User: What is the target?

Model: It is a Streptomyces protein containing a PucR C-terminal helix-turn-helix domain; the sequence may cover just that domain.

User: The target sequence is: MRASLGQARFALAAAGPEAPVRGVEQLDTLAELLAGVPREVRAVFGTRTLGALGEGMLRETLEVFLAHNCSWTRTAEALHLHVNTVHYRIERVETLTGRDLSRLDHKLDLYAALRCL

The starting minibinder is: QSELEMRRMVKEAIRVFRRRSPDIKASDATLRRVARKAYREYKKKNAKVDMDEAIDHFMVLAFNGGYLNLDQ

The predicted pose of the binder on its target:
């Protein structure tokens, strides 16, 4: 398999101070794929997808929730909160982002957006 | 002004609690007491009150702080 010029441009765009230039054969994760998107485009996507969700406890809660495969109990344990507090926070995340965290495609949008900041 | 803001927060906090915890029994008087405590604590640390953050603090007090003696 040969790398194309488009694939080479993508790999160069993914490179940065913390992530040296990689070949296109290193595009096996969502994070690696997103790193190839120009920073300006990533920022637009992240900002629009996260909406009014700013830095703070709600973003932390969303990150932990996604990291624990959307497990209410594991998220509550990780944050040292009651599960009903986690439910309240996730309800607020849904309101601020316009996303439904019971839907896989919406989870993927939010997960990707957090990696575009 | 502050009293009106607290009353609005307390009313909304109880609505949130009842929606999220339909099976947990706590009197309105108890919930109002805990919500007022949460508002006052939040206000001491934050010059501007964000209603949702104040309600979050209420949820933390109610469940993690044991102020409802959630019983059961």
């Amino acid at each position: 398999m040969r790398a194309s010029l488009g694939q080479a441009r993508f790999a160069l765009a993914a490179a940065g101070p913390e992530a040296p230039v990689r070949g296109v054969e290193q595009l096996d994760t969502l994070a690696e794929l997103l790193a190839g998107v120009p920073r300006e485009v990533r920022a637009v996507f992240g900002t629009r997808t996260l909406g009014a969700l700013g830095e703070g406890m709600l973003r932390e809660t969303l990150e932990v929730f996604l990291a624990h495969n959307c497990s209410w109990t594991r998220t509550a344990e990780a944050l040292h909160l009651h599960v009903n507090t986690v439910h309240y926070r996730i309800e607020r995340v849904e309101t601020l982002t316009g996303r439904d965290l019971s839907r896989l495609d919406h989870k993927l949008d939010l997960y990707a957006a957090l990696r575009c900041l | 002004q502050s009293e009106l803001e607290m009353r609005r927060m307390v009313k909304e906090a109880i609505r949130v609690f009842r929606r999220r915890s339909p099976d947990i029994k706590a009197s309105d008087a108890t919930l109002r007491r805990v919500a007022r405590k949460a508002y006052r604590e939040y206000k001491k640390k934050n010059a501007k009150v964000d209603m949702d953050e104040a309600i979050d603090h209420f949820m933390v007090l109610a469940f993690n702080g044991g102020y409802l003696n959630l019983d059961q």

Where do they meet?

Model: The site comprises the target's loop residues His80, Leu81 and His82, and its helical residues Met57, Asn84, Thr85, His87, Tyr88, Arg89, Glu91 and Arg92. The binder mainly uses helices 1 and 3. All structures, and all judgments of whether binding rises, falls or holds, are computed rather than measured. Each round mutates the best design so far, the incumbent.

User: Is the V16A, R20F variant predicted to bind more strongly?

Model: No, it appears comparable, so the starting design stays. Both mutations lie in helix 1. Ala16 touches the target's Tyr88, as valine does. Phe20 gives up arginine's hydrogen bond to the target's His87, but rests against His87, Tyr88 and Glu91 and hydrogen-bonds through its backbone to Asn84. Gains and losses may cancel.

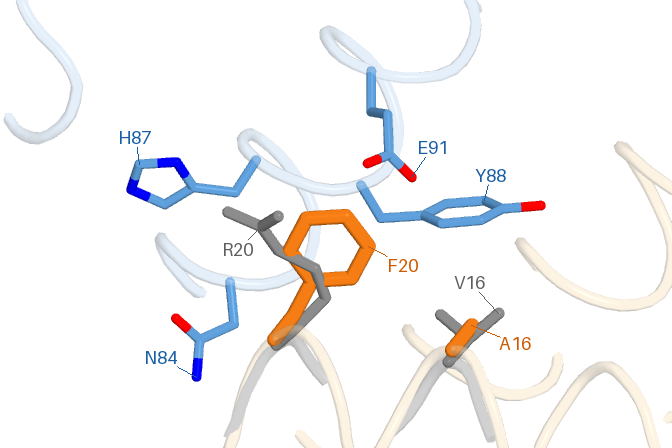
R20F and V16A near the target's Asn84, His87, Tyr88 and Glu91, with old side chains gray, new ones orange and target residues blue. Each close-up shows one of several predicted models, with close polar atoms joined by dashes; the text counts only contacts that most of the models share.

User: With V16L and D52W, would you expect a stronger or weaker binder?

Model: Weaker, by prediction. Leu16 keeps the contact with the target's Tyr88. In helix 3, Trp52 reaches Tyr88 and Arg92 but cannot form aspartate's salt bridge to Arg92, and the binder's Met59 loses the target's Thr85. Added bulk may not repay the lost charge pair.

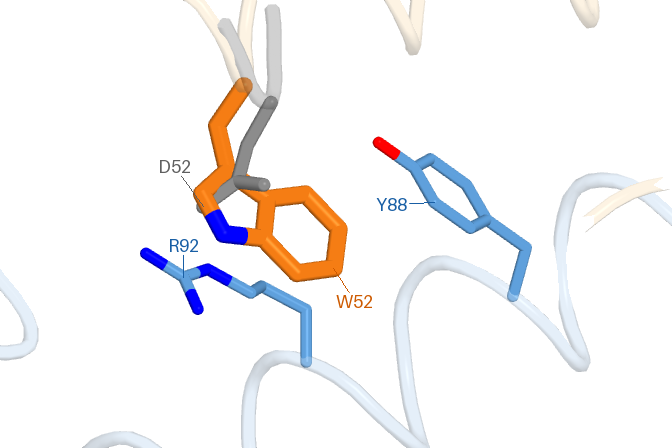
D52W beside the target's Tyr88 and Arg92.

User: Were the binder to carry D56E and F63Q, how would it fare?

Model: Likely far worse than the incumbent, with no reliable placement predicted. In the incumbent's helix 3, Asp56 touches the target's Met57 and forms a salt bridge with Arg89, while Phe63 lies against His82 and Asn84. Glutamate keeps the charge but is longer, and glutamine makes a hydrophobic contact polar; either could hurt.

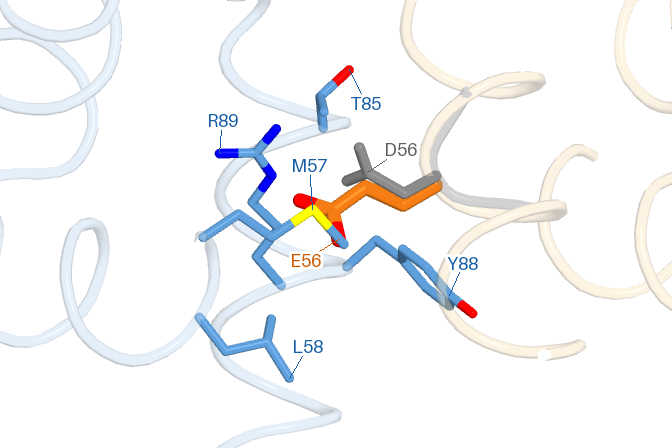
D56E laid onto the earlier pose, near the target's Met57 and Arg89.

User: Is the D56M, F63Q variant predicted to bind more strongly?

Model: No, it appears far weaker, and its position is uncertain. Methionine might suit the target's Met57 but offers Arg89 no charge. Since F63Q recurs, position 56 cannot be blamed separately.

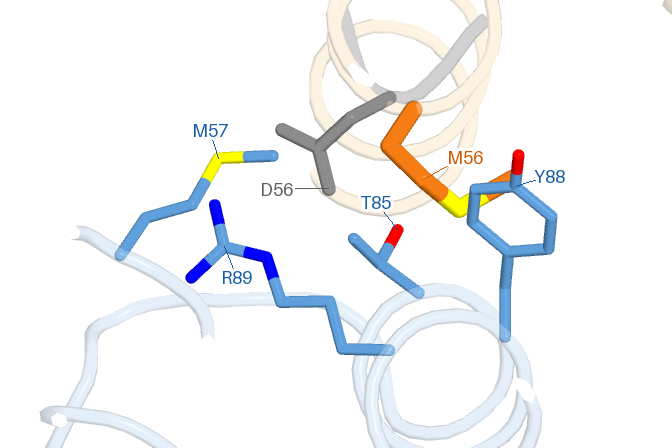
D56M overlaid on the earlier pose, by the target's Met57 and Arg89.

User: Would I55A with D56W make it stronger or weaker?

Model: Much weaker in the prediction, without a dependable binding mode. Alanine shortens the helix 3 side chain that meets the target's Tyr88, and tryptophan puts a large neutral ring where aspartate pairs with Arg89. Both plausibly spoil the fit.

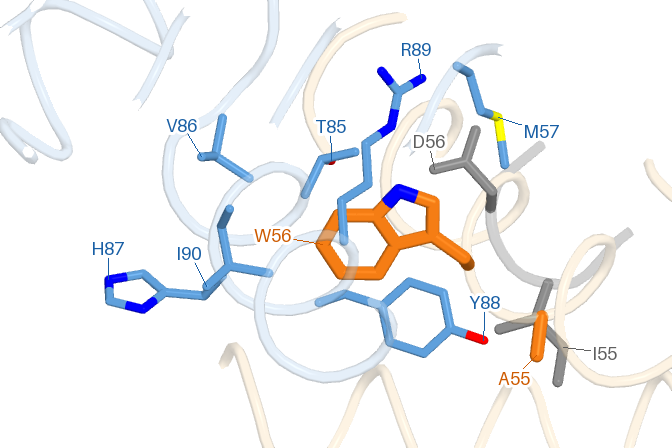
D56W and I55A placed on the earlier pose, near the target's Met57, Tyr88 and Arg89.

User: How would D56Y with M59D fare?

Model: Likely far worse; the model cannot settle on an arrangement. Tyrosine removes the charge facing the target's Arg89. Met59, in helix 3, nestles against the target's Asn84, Thr85 and Tyr88, where partly burying an aspartate would probably be costly.

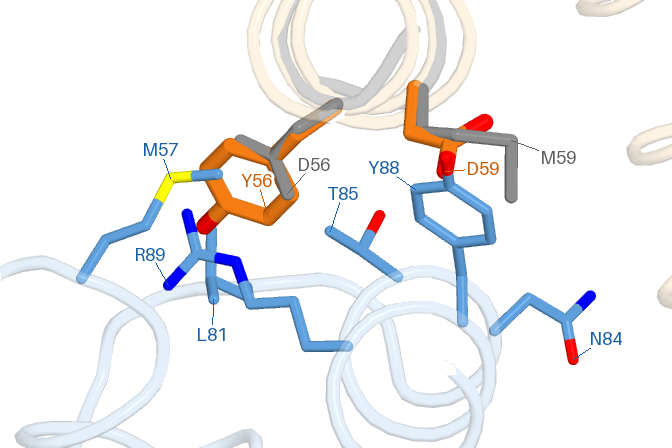
D56Y and M59D laid onto the earlier pose, with the target's Asn84, Thr85, Tyr88 and Arg89.

User: Is the D56E, V60R variant predicted to bind more strongly?

Model: No, it appears far weaker, with no trustworthy docking. Val60, in helix 3, only grazes the target's Leu81 and Thr85. A long, charged arginine may not fit there, or glutamate may distort the pairing with Arg89.

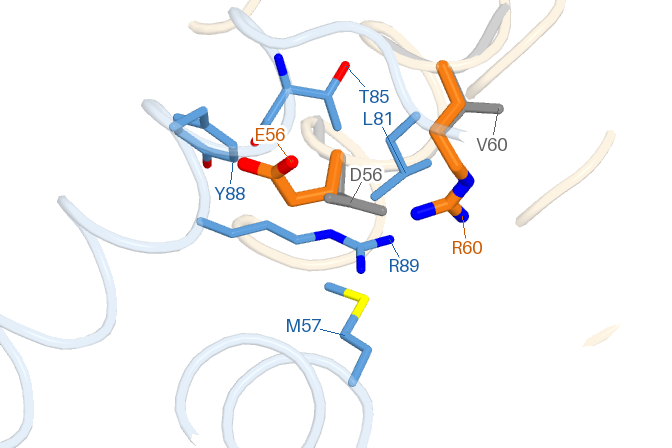
D56E and V60R overlaid on the earlier pose, near the target's Leu81, Thr85 and Arg89.

User: Stronger or weaker with F63P and N64A?

Model: Predicted to be much weaker, with the placement unresolved. Proline removes the ring lying against the target's His82 and Asn84 and may disrupt helix 3. Alanine cannot make Asn64's hydrogen bonds to the backbone of the target's His80 and His82.

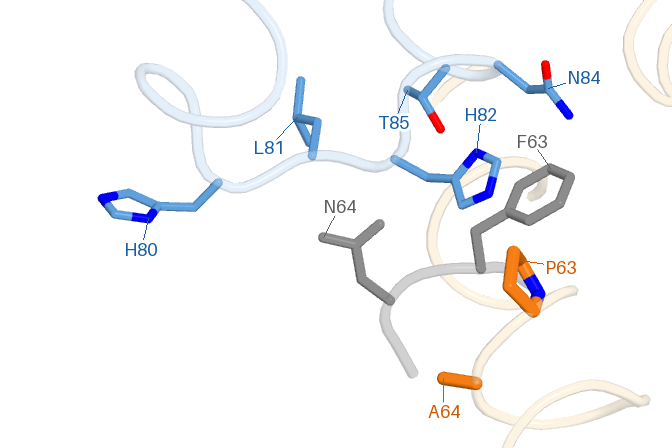
F63P and N64A placed on the earlier pose, by the target's His80, His82 and Asn84.

User: How would a binder carrying D56W and F63A fare?

Model: Likely far worse, again lacking a reliable pose. It gives up the charge facing the target's Arg89 and most of the side chain meeting His82 and Asn84, which probably loosens helix 3 at both places.

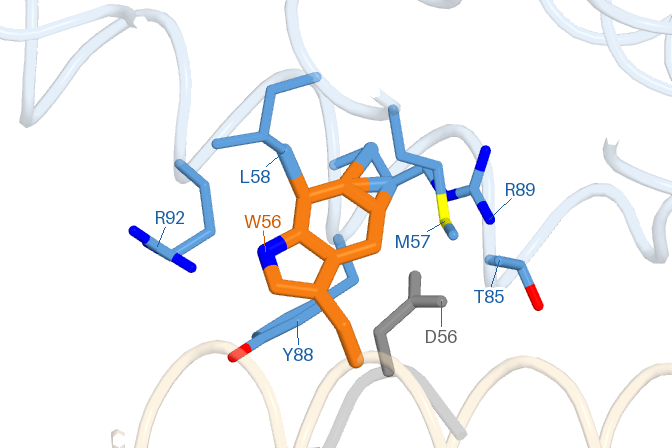
D56W among the target's Met57, Tyr88 and Arg89.

User: Is the R20N, F63L variant predicted to bind more strongly?

Model: Yes, it appears to bind far more strongly and becomes the incumbent. Asn20 leaves the target's His87 to touch Asn84 and hydrogen-bond to its backbone. Leu63 keeps phenylalanine's contacts with His82 and Asn84. The binder's Asn64 gains contact with His82, while its Met59 loses Thr85. Smaller side chains may allow closer seating, but neither mutation can be credited alone.

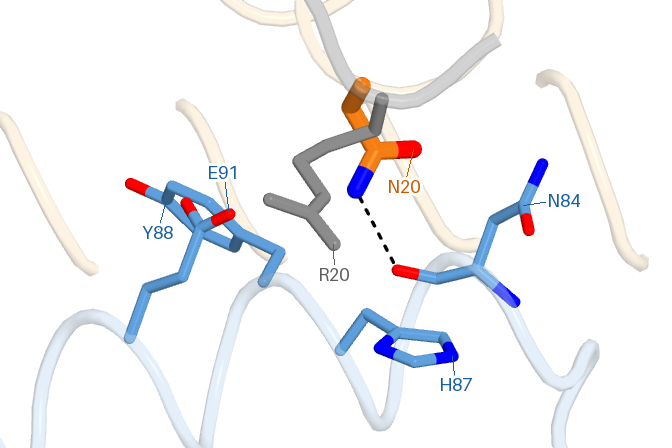
R20N near the target's Asn84, His87, Tyr88 and Glu91.

User: Would E53Q and L63A make that design stronger or weaker?

Model: Much weaker, as modelled. Gln53, in helix 3, meets the target's Met57 more fully than glutamate does, but Ala63 keeps only His82 and loses Asn84. The binder's Asn20 also shifts from Asn84 to Tyr88 and Glu91. Alanine may be too small for this spot.

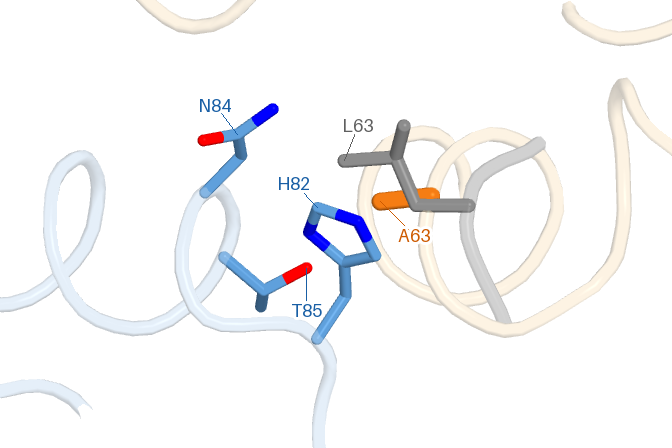
L63A beside the target's His82, Asn84 and Thr85.

User: How would D50N with N64R fare against the incumbent?

Model: Likely far worse. Loop position 50 makes no lasting target contact either way. Arg64 makes none either, forfeiting asparagine's backbone hydrogen bonds and its fit against the target's Leu81 and His82. That loss is the likelier cause, though the binder's Asn20 also rearranges.

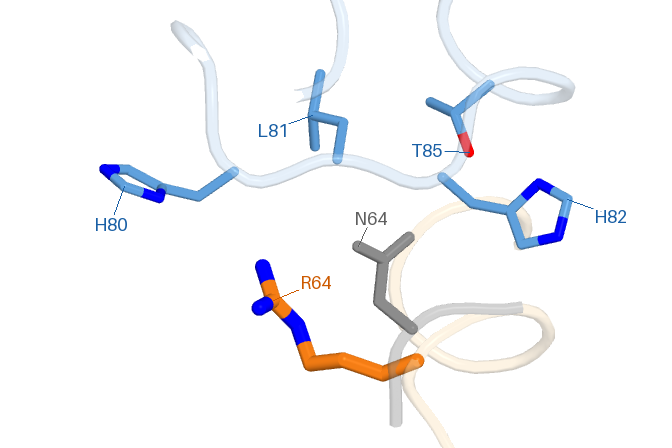
N64R by the target's His80, Leu81, His82 and Thr85.

User: Is the E53R, N64E variant predicted to bind more strongly?

Model: No, it appears far weaker. Arg53 just brushes the target's Glu55 and Met57. Glu64 still touches Leu81 and His82 and hydrogen-bonds to Thr85 and the His82 backbone, but loses His80. Asparagine's amide can donate to a backbone carbonyl, unlike charged glutamate, which may matter; so might the charge reversal at 53.

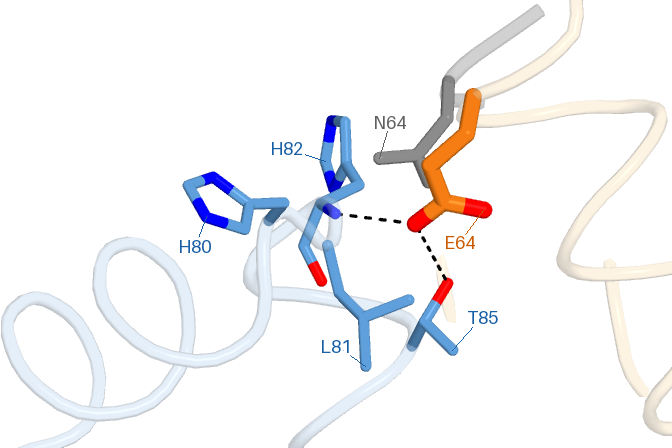
N64E near the target's His80, Leu81, His82 and Thr85.

User: Stronger or weaker with S21Y and L63F?

Model: Predicted to be much weaker. In the loop after helix 1, Tyr21 replaces serine's hydrogen bond to the target's Asn84 with one to its backbone. Phe63 touches the same residues as leucine. Despite small gains elsewhere, the binder's Asn20 loses Asn84 and its Arg19 loses a salt bridge to Glu91, suggesting that added bulk displaces helix 1.

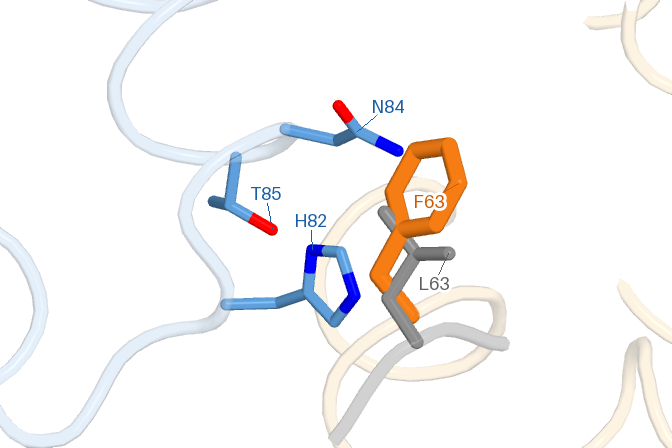
L63F beside the target's His82, Asn84 and Thr85.

User: How would I24L with E53D fare?

Model: Likely worse. Loop residue Ile24 skims the target's His82 and Asn84; leucine skims only Asn84. Asp53 touches Met57 and forms a salt bridge with Arg92, but the binder's Asp52 loses its own. The bridge simply changes hands, so the contacts don't clearly explain the decline.

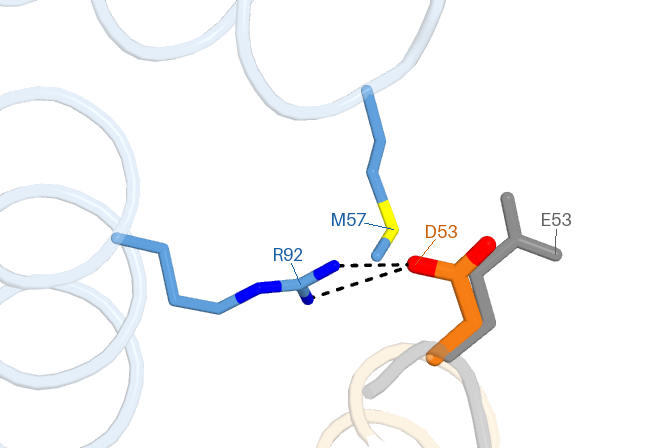
E53D with the target's Met57 and Arg92.

User: Is the R19K, N20F variant predicted to bind more strongly?

Model: Yes, it appears stronger and becomes the incumbent. Lys19 preserves helix 1's salt bridge to the target's Glu91. Phe20 trades asparagine's side-chain grip on Asn84 for a backbone hydrogen bond and spreads across His87, Tyr88 and Glu91. The binder's Met59 regains Thr85, while its Asn64 lies less closely against His82. The ring's broad contact plausibly helps, although Phe20 brings no net gain alongside V16A in round 1, so its partners may matter.

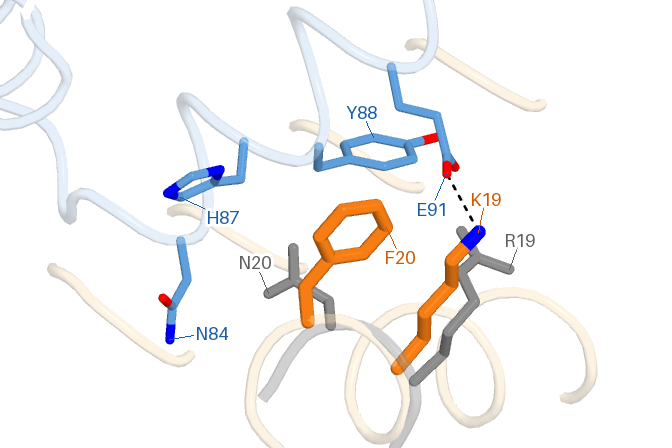
N20F and R19K near the target's Asn84, His87, Tyr88 and Glu91.

User: Which design is best overall?

Model: That one, carrying R19K, R20F and F63L relative to the start. It is predicted to bind far better, with a confidently modelled interface.

Its sequence is: QSELEMRRMVKEAIRVFRKFSPDIKASDATLRRVARKAYREYKKKNAKVDMDEAIDHFMVLALNGGYLNLDQ

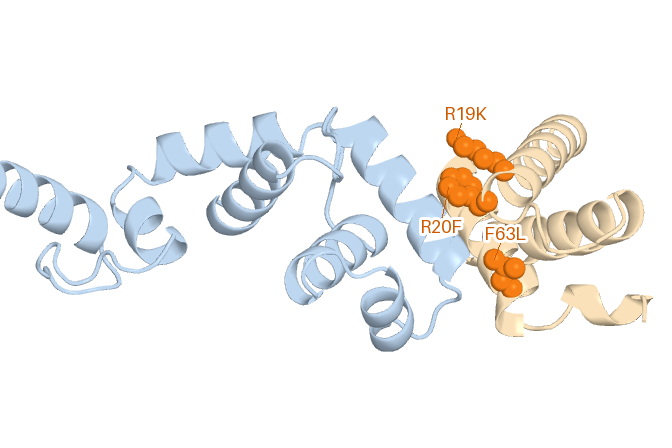
The final complex, target pale blue and binder pale orange, with side chains differing from the start as orange spheres.

User: What does this target want from a binder?

Model: The predictions favor hydrophobic cover around the target's Tyr88, from the binder's Val16, Phe20, Ile55 and Met59, flanked by complementary charges: Lys19 for the target's Glu91, Asp56 for Arg89 and Asp52 near Arg92, though that last pair only touches in the final model. They also favor a small polar Ser21 for the target's Asn84, a medium hydrophobic Leu63 against His82, and Asn64's amide for the His80 and His82 backbone.

They disfavor replacing Asp56, charge at 59 or 64, added bulk at 21 or 52, and alanine, proline or glutamine at 63. Since the mutations all come in pairs, each single-position preference remains an inference.